# Reshaping an antibody interface with the TrpR protein YerC/YecD

Target, the TrpR protein YerC/YecD from Coriobacteriales: MSCPWRRAGRMARSASERIGSADAERLYRAVGLVSDPFEARAFLQDLLSPKEVEELARRLRVATMLRDGASYLEVSRQTGASSTTVSRVSKCLNGEAGGYRRVLARMDGE

Starting antibody Fv: VH: EVQLVESGGGLVQPGGSLRLSCAASGYTFSGRYSHWVRQAPGKGLEWVGYNYPYTGNTNYNEKFKGRFTISSDKSKNTAYLQMNSLRAEDTAVYYCSRADYSKGMAYWGQGTLVTVSS VL: DIQMTQSPSSLSASVGDRVTITCRASQAIIDTLAWYQQKPGKAPKLLIYSADNLITGVPSRFSGSGSGTDFTLTISSLQPEDFATYYCQENFGLSSTFGQGTKVEIK

The site centres on target residues Leu66 to Glu74, where a short loop, Gly69 to Ser71, joins two helices. This stretch offers the acidic Asp68 and Glu74, the aromatic Tyr72, and backbone groups available for hydrogen bonding. Other helical residues, including Ser83, Ser90, Leu93 and Asn94, extend the surface.

Binder residues are marked VH or VL, and unmarked residues belong to the target. Numbering is sequential along each chain. All structures and outcomes here come from computation, not from measurement. Each step is compared with the baseline, the best design so far.

## Step 1: Lysine in place of VH Arg32, leucine in place of VH Tyr50, threonine in place of VH Ser102, valine in place of VL Ile30

VH Arg32 forms a salt bridge with Asp68. VH Tyr50 hydrogen-bonds to Glu74, and VH Ser102 to Ser90, while VL Ile30 rests against Tyr72 and Ser83. Is this variant a stronger binder than the baseline?

Prediction: No, far weaker.

The variant cannot be placed reliably on the target. Leucine lacks the hydroxyl for bonding to Glu74, which may matter, but any of the four mutations could contribute. None is kept.

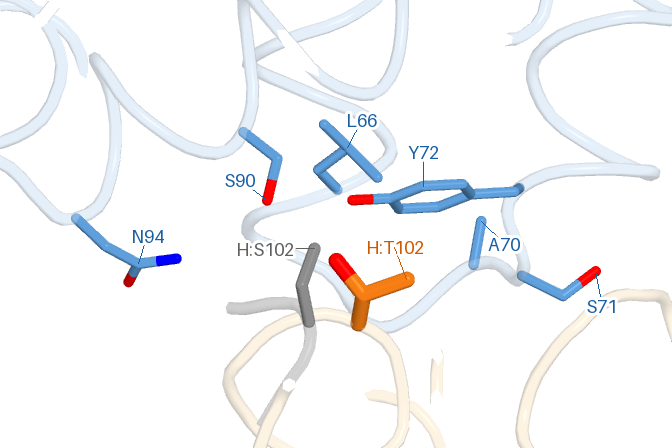
Threonine (orange) in place of VH Ser102 (gray), overlaid on the baseline pose near target Leu66, Ser90 and Asn94 (blue). Each close-up shows one of several predicted models, with close polar atoms joined by dashes; the text goes by what most predictions agree on, which may be fewer bonds.

## Step 2: Arginine in place of VH Tyr33, isoleucine in place of VH Tyr101

VH Tyr33 lies across Asp68, Gly69 and Ala70, hydrogen-bonding to Glu74 and the Asp68 backbone. VH Tyr101 contacts Arg67, Leu93 and Arg101, with backbone hydrogen bonds to Leu66 and Asn94. What happens to binding with this pair?

Prediction: Binding gets much weaker.

No dependable complex emerges, and the baseline stays. Removing two well-packed rings at once probably costs too much contact.

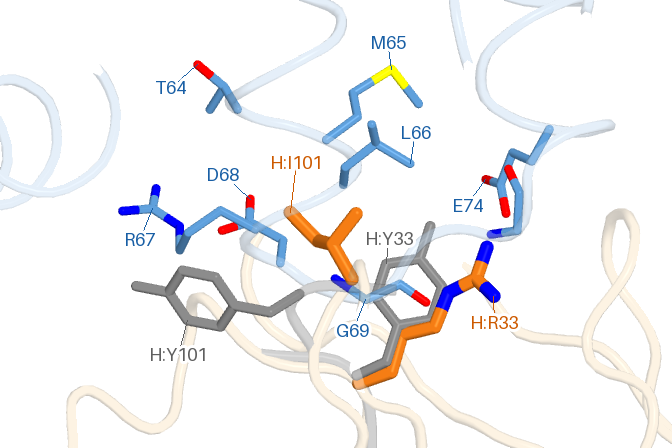
Arginine in place of VH Tyr33 and isoleucine in place of VH Tyr101, overlaid on the baseline pose near target Leu66, Asp68 and Glu74.

## Step 3: Lysine in place of VH Tyr33, tyrosine in place of VH Asn57

Both original residues hydrogen-bond to Glu74, and VH Tyr33 also covers the target loop. Should this be considered a gain-of-binding variant?

Prediction: No, it loses heavily.

The new contacts are uncertain, and the pair is dropped. A positive charge might suit this acidic patch, but lysine may be unable to replace a ring's flat packing surface.

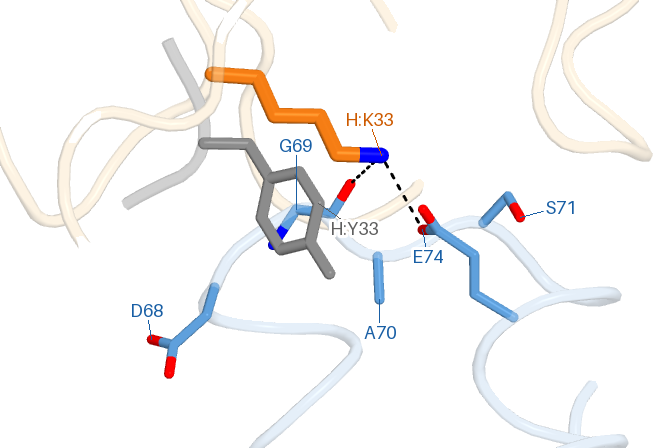
Lysine in place of VH Tyr33, with target Asp68, Gly69, Ala70 and Glu74.

## Step 4: Phenylalanine in place of VH Tyr52, leucine in place of VH Tyr101

VH Tyr52 touches Asp68 and hydrogen-bonds to it. VH Tyr101 lies against Arg67, Leu93 and Arg101. Would you say these mutations raise binding?

Prediction: They don't; they lower it sharply.

The binding geometry is unresolved, so the cause could be the missing hydroxyl at VH 52, the altered shape at VH 101, or both. The baseline stands.

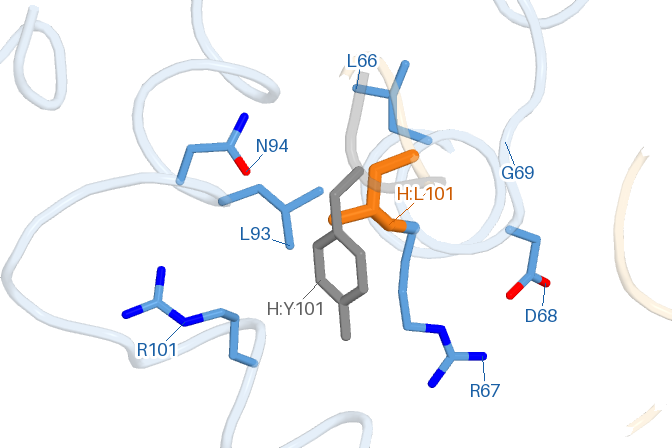
Leucine in place of VH Tyr101, with target Arg67, Leu93 and Arg101.

## Step 5: Isoleucine in place of VH Gly31, histidine in place of VH Tyr33

VH Gly31 only grazes Asp68, whereas VH Tyr33 spans the loop and reaches Glu74. Does this variant bind more strongly than the baseline?

Prediction: No, far more weakly.

It has no trustworthy placement and is set aside. Histidine may be too short to stand in for tyrosine, or isoleucine may strain a backbone shape that glycine allows.

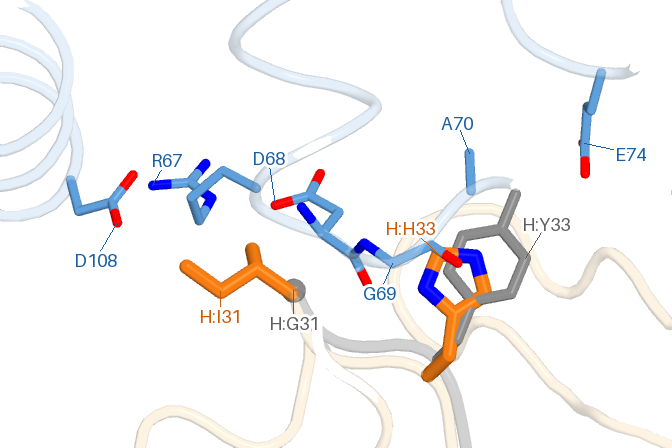
Isoleucine in place of VH Gly31 and histidine in place of VH Tyr33, overlaid on the baseline pose near target Asp68 and Glu74.

## Step 6: Phenylalanine in place of VH Tyr101, isoleucine in place of VL Asp31

VH Tyr101 meets Arg67, Leu93 and Arg101, while VL Asp31 brushes Tyr72, Ser87 and Lys91. What happens to binding if we make both mutations?

Prediction: It gets much weaker.

Contacts cannot be assigned, and neither mutation is kept. Although phenylalanine preserves the ring, we cannot single out the lost hydroxyl, because a negative charge near Lys91 disappears too.

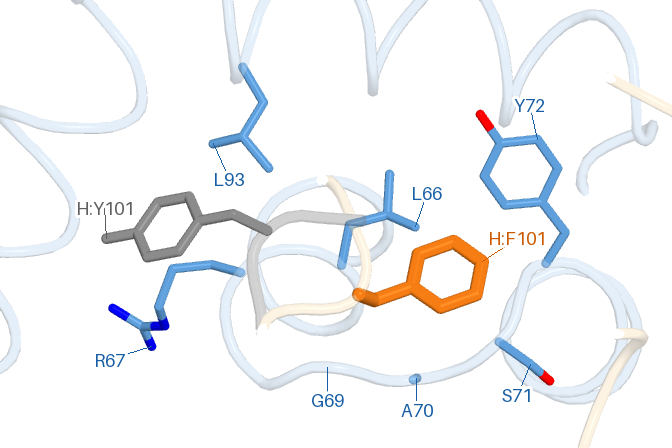
Phenylalanine in place of VH Tyr101, overlaid on the baseline pose near target Leu66, Arg67 and Leu93.

## Step 7: Leucine in place of VH Tyr101, valine in place of VL Asp31

Again, VH Tyr101 starts against Arg67, Leu93 and Arg101, with VL Asp31 near Tyr72, Ser87 and Lys91. Does this count as a gain-of-binding variant?

Prediction: No, it shows a large loss.

The complex is again uncertain, and the baseline holds. Like step 6, this puts a hydrophobic residue at VL 31, whose polar surroundings may disfavor it.

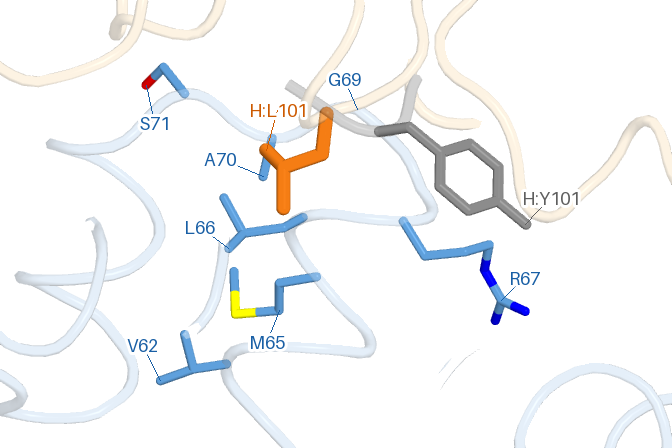
Leucine in place of VH Tyr101, overlaid on the baseline pose near target Met65, Leu66 and Arg67.

## Step 8: Lysine in place of VH Arg32, asparagine in place of VH Ser102

VH Arg32 pairs with Asp68 close to the positive Arg67, and VH Ser102 hydrogen-bonds to Ser90. Do these mutations raise binding?

Prediction: They don't; they lower it greatly.

No clear binding arrangement is found, and both are discarded. Charge and polarity survive, so geometry may matter: arginine's forked tip, serine's small size, or both.

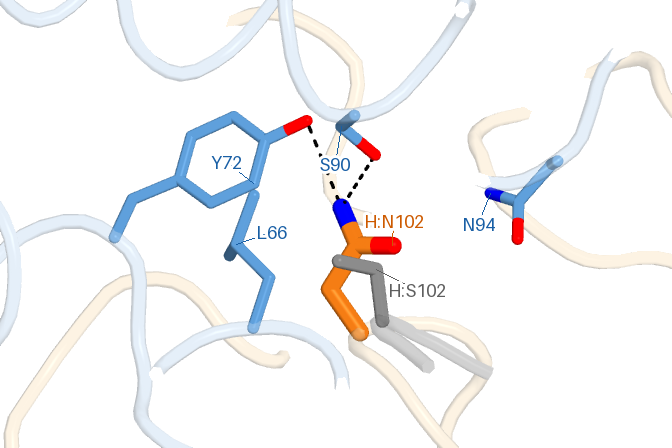
Asparagine in place of VH Ser102, with target Leu66, Tyr72, Ser90 and Asn94.

## Step 9: Phenylalanine in place of VL Tyr49, tyrosine in place of VL Gly93

The framework residue VL Tyr49 lightly touches Asn94, and VL Gly93 makes a backbone hydrogen bond with Ser71. Is this a stronger binder than the baseline?

Prediction: No, much weaker.

A bulky ring at VL 93 could obstruct the approach to Ser71, though the modelled complex is too uncertain to show this. The starting design remains the baseline.

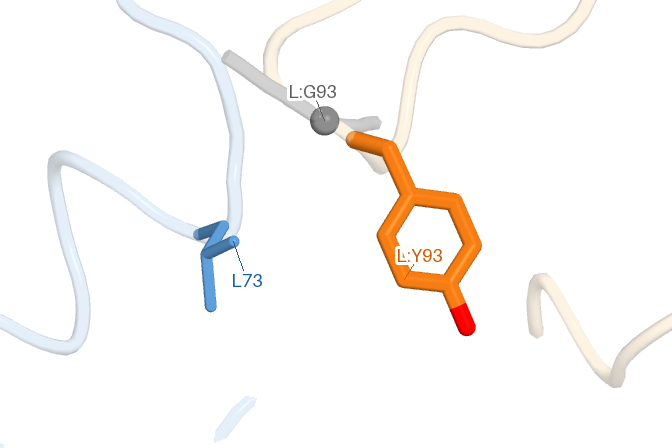
Tyrosine in place of VL Gly93, with target Leu73.

## Step 10: Serine in place of VH Gly31, methionine in place of VH Tyr101

VH Gly31 skims Asp68. VH Tyr101 contacts Arg67, Leu93 and Arg101 and has backbone hydrogen bonds to Leu66 and Asn94. What happens to binding with these mutations?

Prediction: It improves.

VH Met101 keeps both bonds, stays against Arg67 and Leu93, and adds a backbone-to-backbone bond with Arg67. VH Ser31 still only skims Asp68. Flexible, unbranched methionine may let the backbone settle better than a ring or branched chain does, although no step tests VH 101 alone. Both mutations enter the baseline.

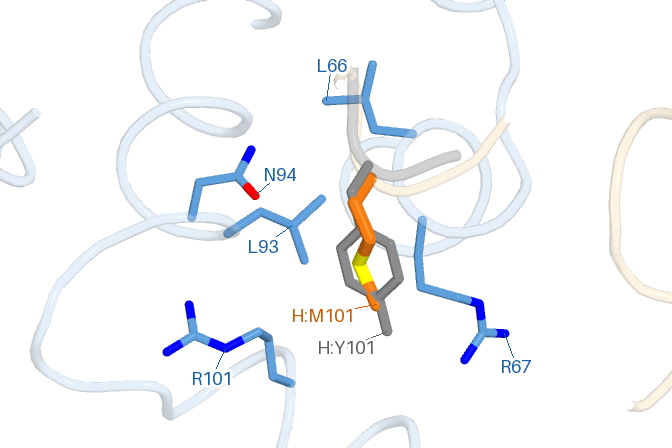
Methionine in place of VH Tyr101, with target Leu66, Arg67, Leu93 and Asn94.

## Step 11: Leucine in place of VH Pro53, glutamate in place of VL Asp31

VH Pro53 has no consistent target contact, while VL Asp31 now forms a salt bridge with Lys91. Should this be considered a gain-of-binding variant?

Prediction: Yes, it gains binding.

VL Glu31 trades the salt bridge for hydrogen bonds to Tyr72 and Ser87. VH Arg32 adds a backbone bond with Asp68 and a salt bridge with Asp108, and VH Ser102 settles against Leu66, but VH Met101 loses its backbone bonds. Glutamate's longer reach plausibly helps, though VH Leu53, still without a lasting contact, could act indirectly. Both are carried forward.

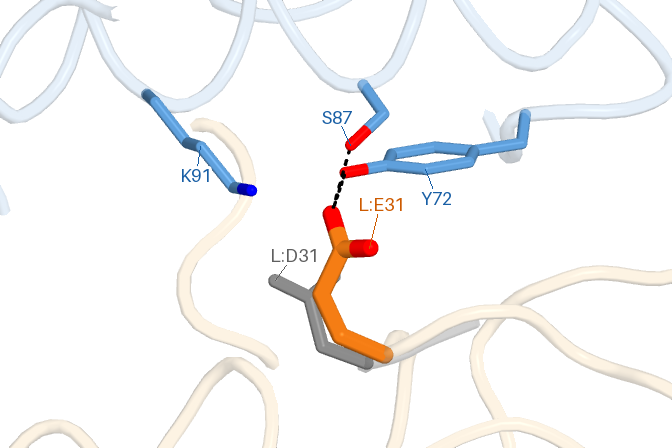
Glutamate in place of VL Asp31, with target Tyr72, Ser87 and Lys91.

## Step 12: Serine in place of VL Gly93, threonine in place of VL Leu94

VL Gly93 has a backbone bond with Ser71, and VL Leu94 leans on Leu73 and Glu74. Would you say this pair raises binding?

Prediction: It doesn't; binding is roughly flat.

Both new residues make only glancing contact, which suggests that the lost bond and packing are dispensable or compensated. The baseline is unchanged.

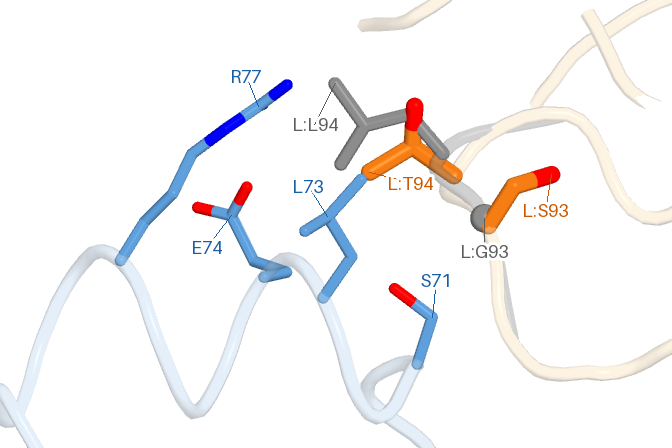
Serine in place of VL Gly93 and threonine in place of VL Leu94, with target Ser71, Leu73, Glu74 and Arg77.

## Step 13: Histidine in place of VH Tyr52, tyrosine in place of VL Phe92

VH Tyr52 hydrogen-bonds to Asp68. VL Phe92 sits against Tyr72 and bonds backbone to backbone with Leu73. Is this variant a stronger binder than the baseline?

Prediction: No, about equivalent.

VL Tyr92 preserves its predecessor's contacts, while VH His52 disengages. Other contacts also go, including the backbone bond from VH Tyr33 to Asp68. The mutations may each be neutral or may offset one another. The baseline stays.

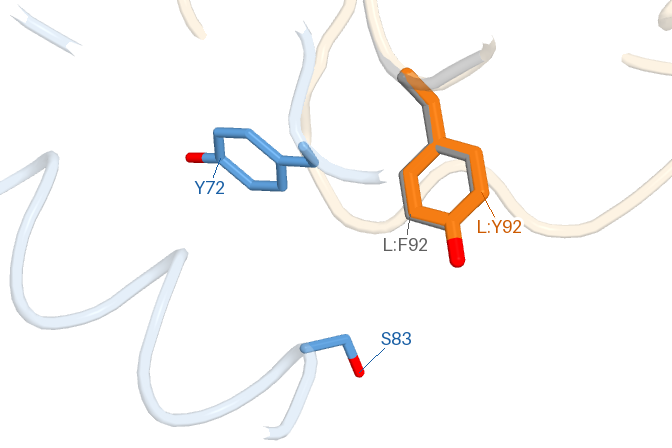
Tyrosine in place of VL Phe92, with target Tyr72 and Ser83.

## Step 14: Phenylalanine in place of VH Tyr27, lysine in place of VH Ser102, phenylalanine in place of VL Ile30, methionine in place of VL Leu94

VH Tyr27 makes no regular contact. VH Ser102 touches Leu66 and hydrogen-bonds to Ser90 and Asn94. VL Ile30 meets Tyr72 and Ser83, and VL Leu94 meets Leu73 and Glu74. What happens to binding with all four mutations?

Prediction: It gets much weaker.

VL Phe30 extends its packing to Thr84 and Ser87, while contacts at VH 27 and VL 94 are unchanged. However, VH Lys102 loses serine's contacts, VH Met101 leaves Leu93, and the backbone bonds to Asp68 vanish. Lysine may simply be too long for this spot. Nothing is kept.

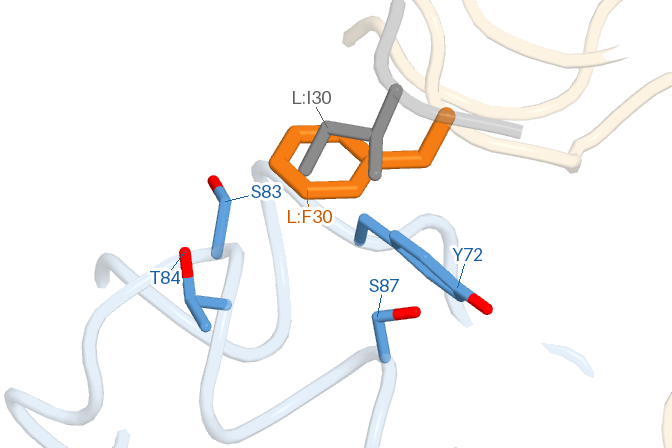
Phenylalanine in place of VL Ile30, with target Tyr72, Ser83, Thr84 and Ser87.

## Step 15: Arginine in place of VH Ser30, tyrosine in place of VH Met101, aspartate in place of VL Ile30, serine in place of VL Leu94

VH Ser30 touches Arg67, as does VH Met101, which also reaches Leu93 and Arg101. VL Ile30 contacts Tyr72 and Ser83, and VL Leu94 contacts Leu73 and Glu74. Is this a gain-of-binding variant?

Prediction: No, binding falls steeply.

With no reliable complex to inspect, repulsion from Arg67 and lost hydrophobic packing at Tyr72 are only possible explanations. The baseline holds.

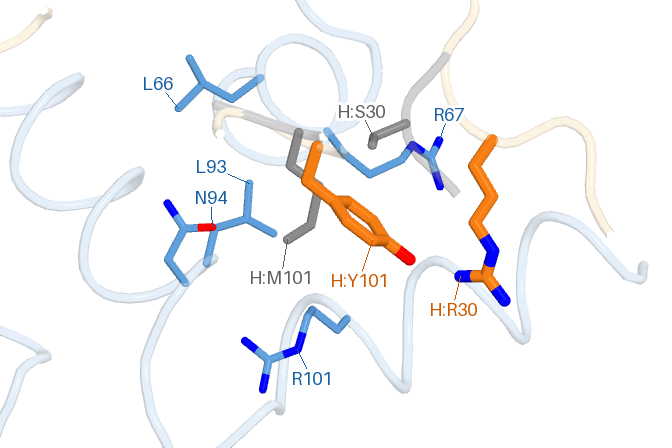
Arginine in place of VH Ser30 and tyrosine in place of VH Met101, with target Arg67, Leu93 and Arg101.

## Step 16: Threonine in place of VH Arg32, tyrosine in place of VH Lys103

VH Arg32 forms salt bridges with Asp68 and Asp108, and VH Lys103 rests on Asn94. Do these mutations raise binding?

Prediction: They don't; they lower it sharply.

The antibody sits differently, and neither new residue holds a target contact. The original pair probably helps fix its orientation, and both stay in the baseline.

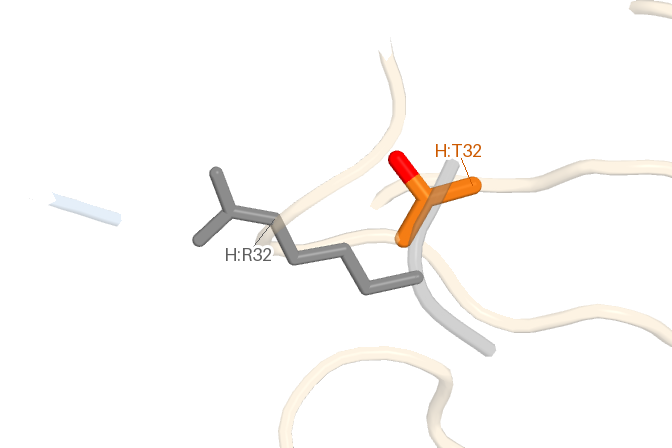
Threonine in place of VH Arg32, with the baseline binder overlaid on the variant's pose and no target residue near enough to draw.

## Step 17: Isoleucine in place of VH Phe29, tyrosine in place of VL Phe92, serine in place of VL Gly93, threonine in place of VL Leu94

VH Phe29 has no persistent target contact. VL Phe92 engages Tyr72 and the Leu73 backbone, VL Gly93 bonds to Ser71, and VL Leu94 lies against Leu73 and Glu74. Is this variant a stronger binder than the baseline?

Prediction: Yes, stronger.

VL Tyr92 keeps the existing contacts, while VL Ser93 and VL Thr94 only graze the target. VH Met101 recovers backbone bonds with Leu66 and Arg67, and VH Asn57 bonds to Glu74 again. VH Arg32 and VH Ser102 give up the contacts gained in step 11.

The VL mutations appeared in the neutral steps 12 and 13, and VH Ile29 does not engage the target, so local contacts do not explain the gain. A subtle repositioning of the loops may be responsible. All four are kept.

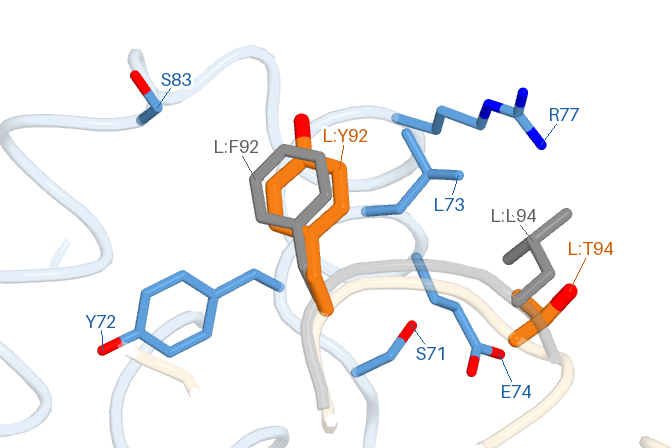
Tyrosine in place of VL Phe92 and threonine in place of VL Leu94, with target Tyr72, Leu73 and Glu74.

## The resulting design

The best design comes from step 17 and is predicted to bind far better than the start, with a confidently modelled interface. It carries VH Ile29, VH Ser31, VH Leu53, VH Met101, VL Glu31, VL Tyr92, VL Ser93 and VL Thr94.

Final sequences: VH: EVQLVESGGGLVQPGGSLRLSCAASGYTISSRYSHWVRQAPGKGLEWVGYNYLYTGNTNYNEKFKGRFTISSDKSKNTAYLQMNSLRAEDTAVYYCSRADMSKGMAYWGQGTLVTVSS VL: DIQMTQSPSSLSASVGDRVTITCRASQAIIETLAWYQQKPGKAPKLLIYSADNLITGVPSRFSGSGSGTDFTLTISSLQPEDFATYYCQENYSTSSTFGQGTKVEIK

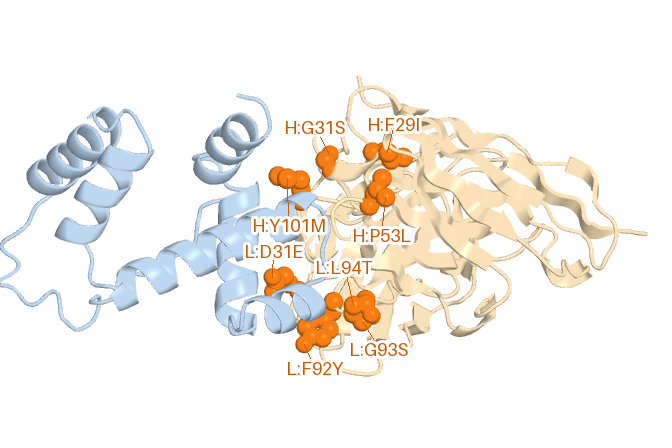
The final complex, with the target pale blue, the binder pale orange and side chains that differ from the start as orange spheres.

## What this target wants from a binder

Mutations always come in groups here, so preferences at single positions are inferences. Around Asp68 and Glu74, the predictions favor arginine at VH 32 for a salt bridge and tyrosine at VH 33 for packing and hydrogen bonding. Near Leu66, Arg67 and Leu93, they favor flexible methionine at VH 101, followed by a small serine at VH 102 that bonds to Ser90.

Around Tyr72, they favor isoleucine at VL 30, glutamate at VL 31 reaching to Ser87, and an aromatic ring at VL 92. VH 52 appears more tolerant, and VL 93 and VL 94 accept small polar residues.

The predictions argue against replacing VH Arg32 or VH Tyr33, enlarging VH Ser102, or putting branched chains at VH 101, hydrophobic ones at VL 31 or a bulky ring at VL 93.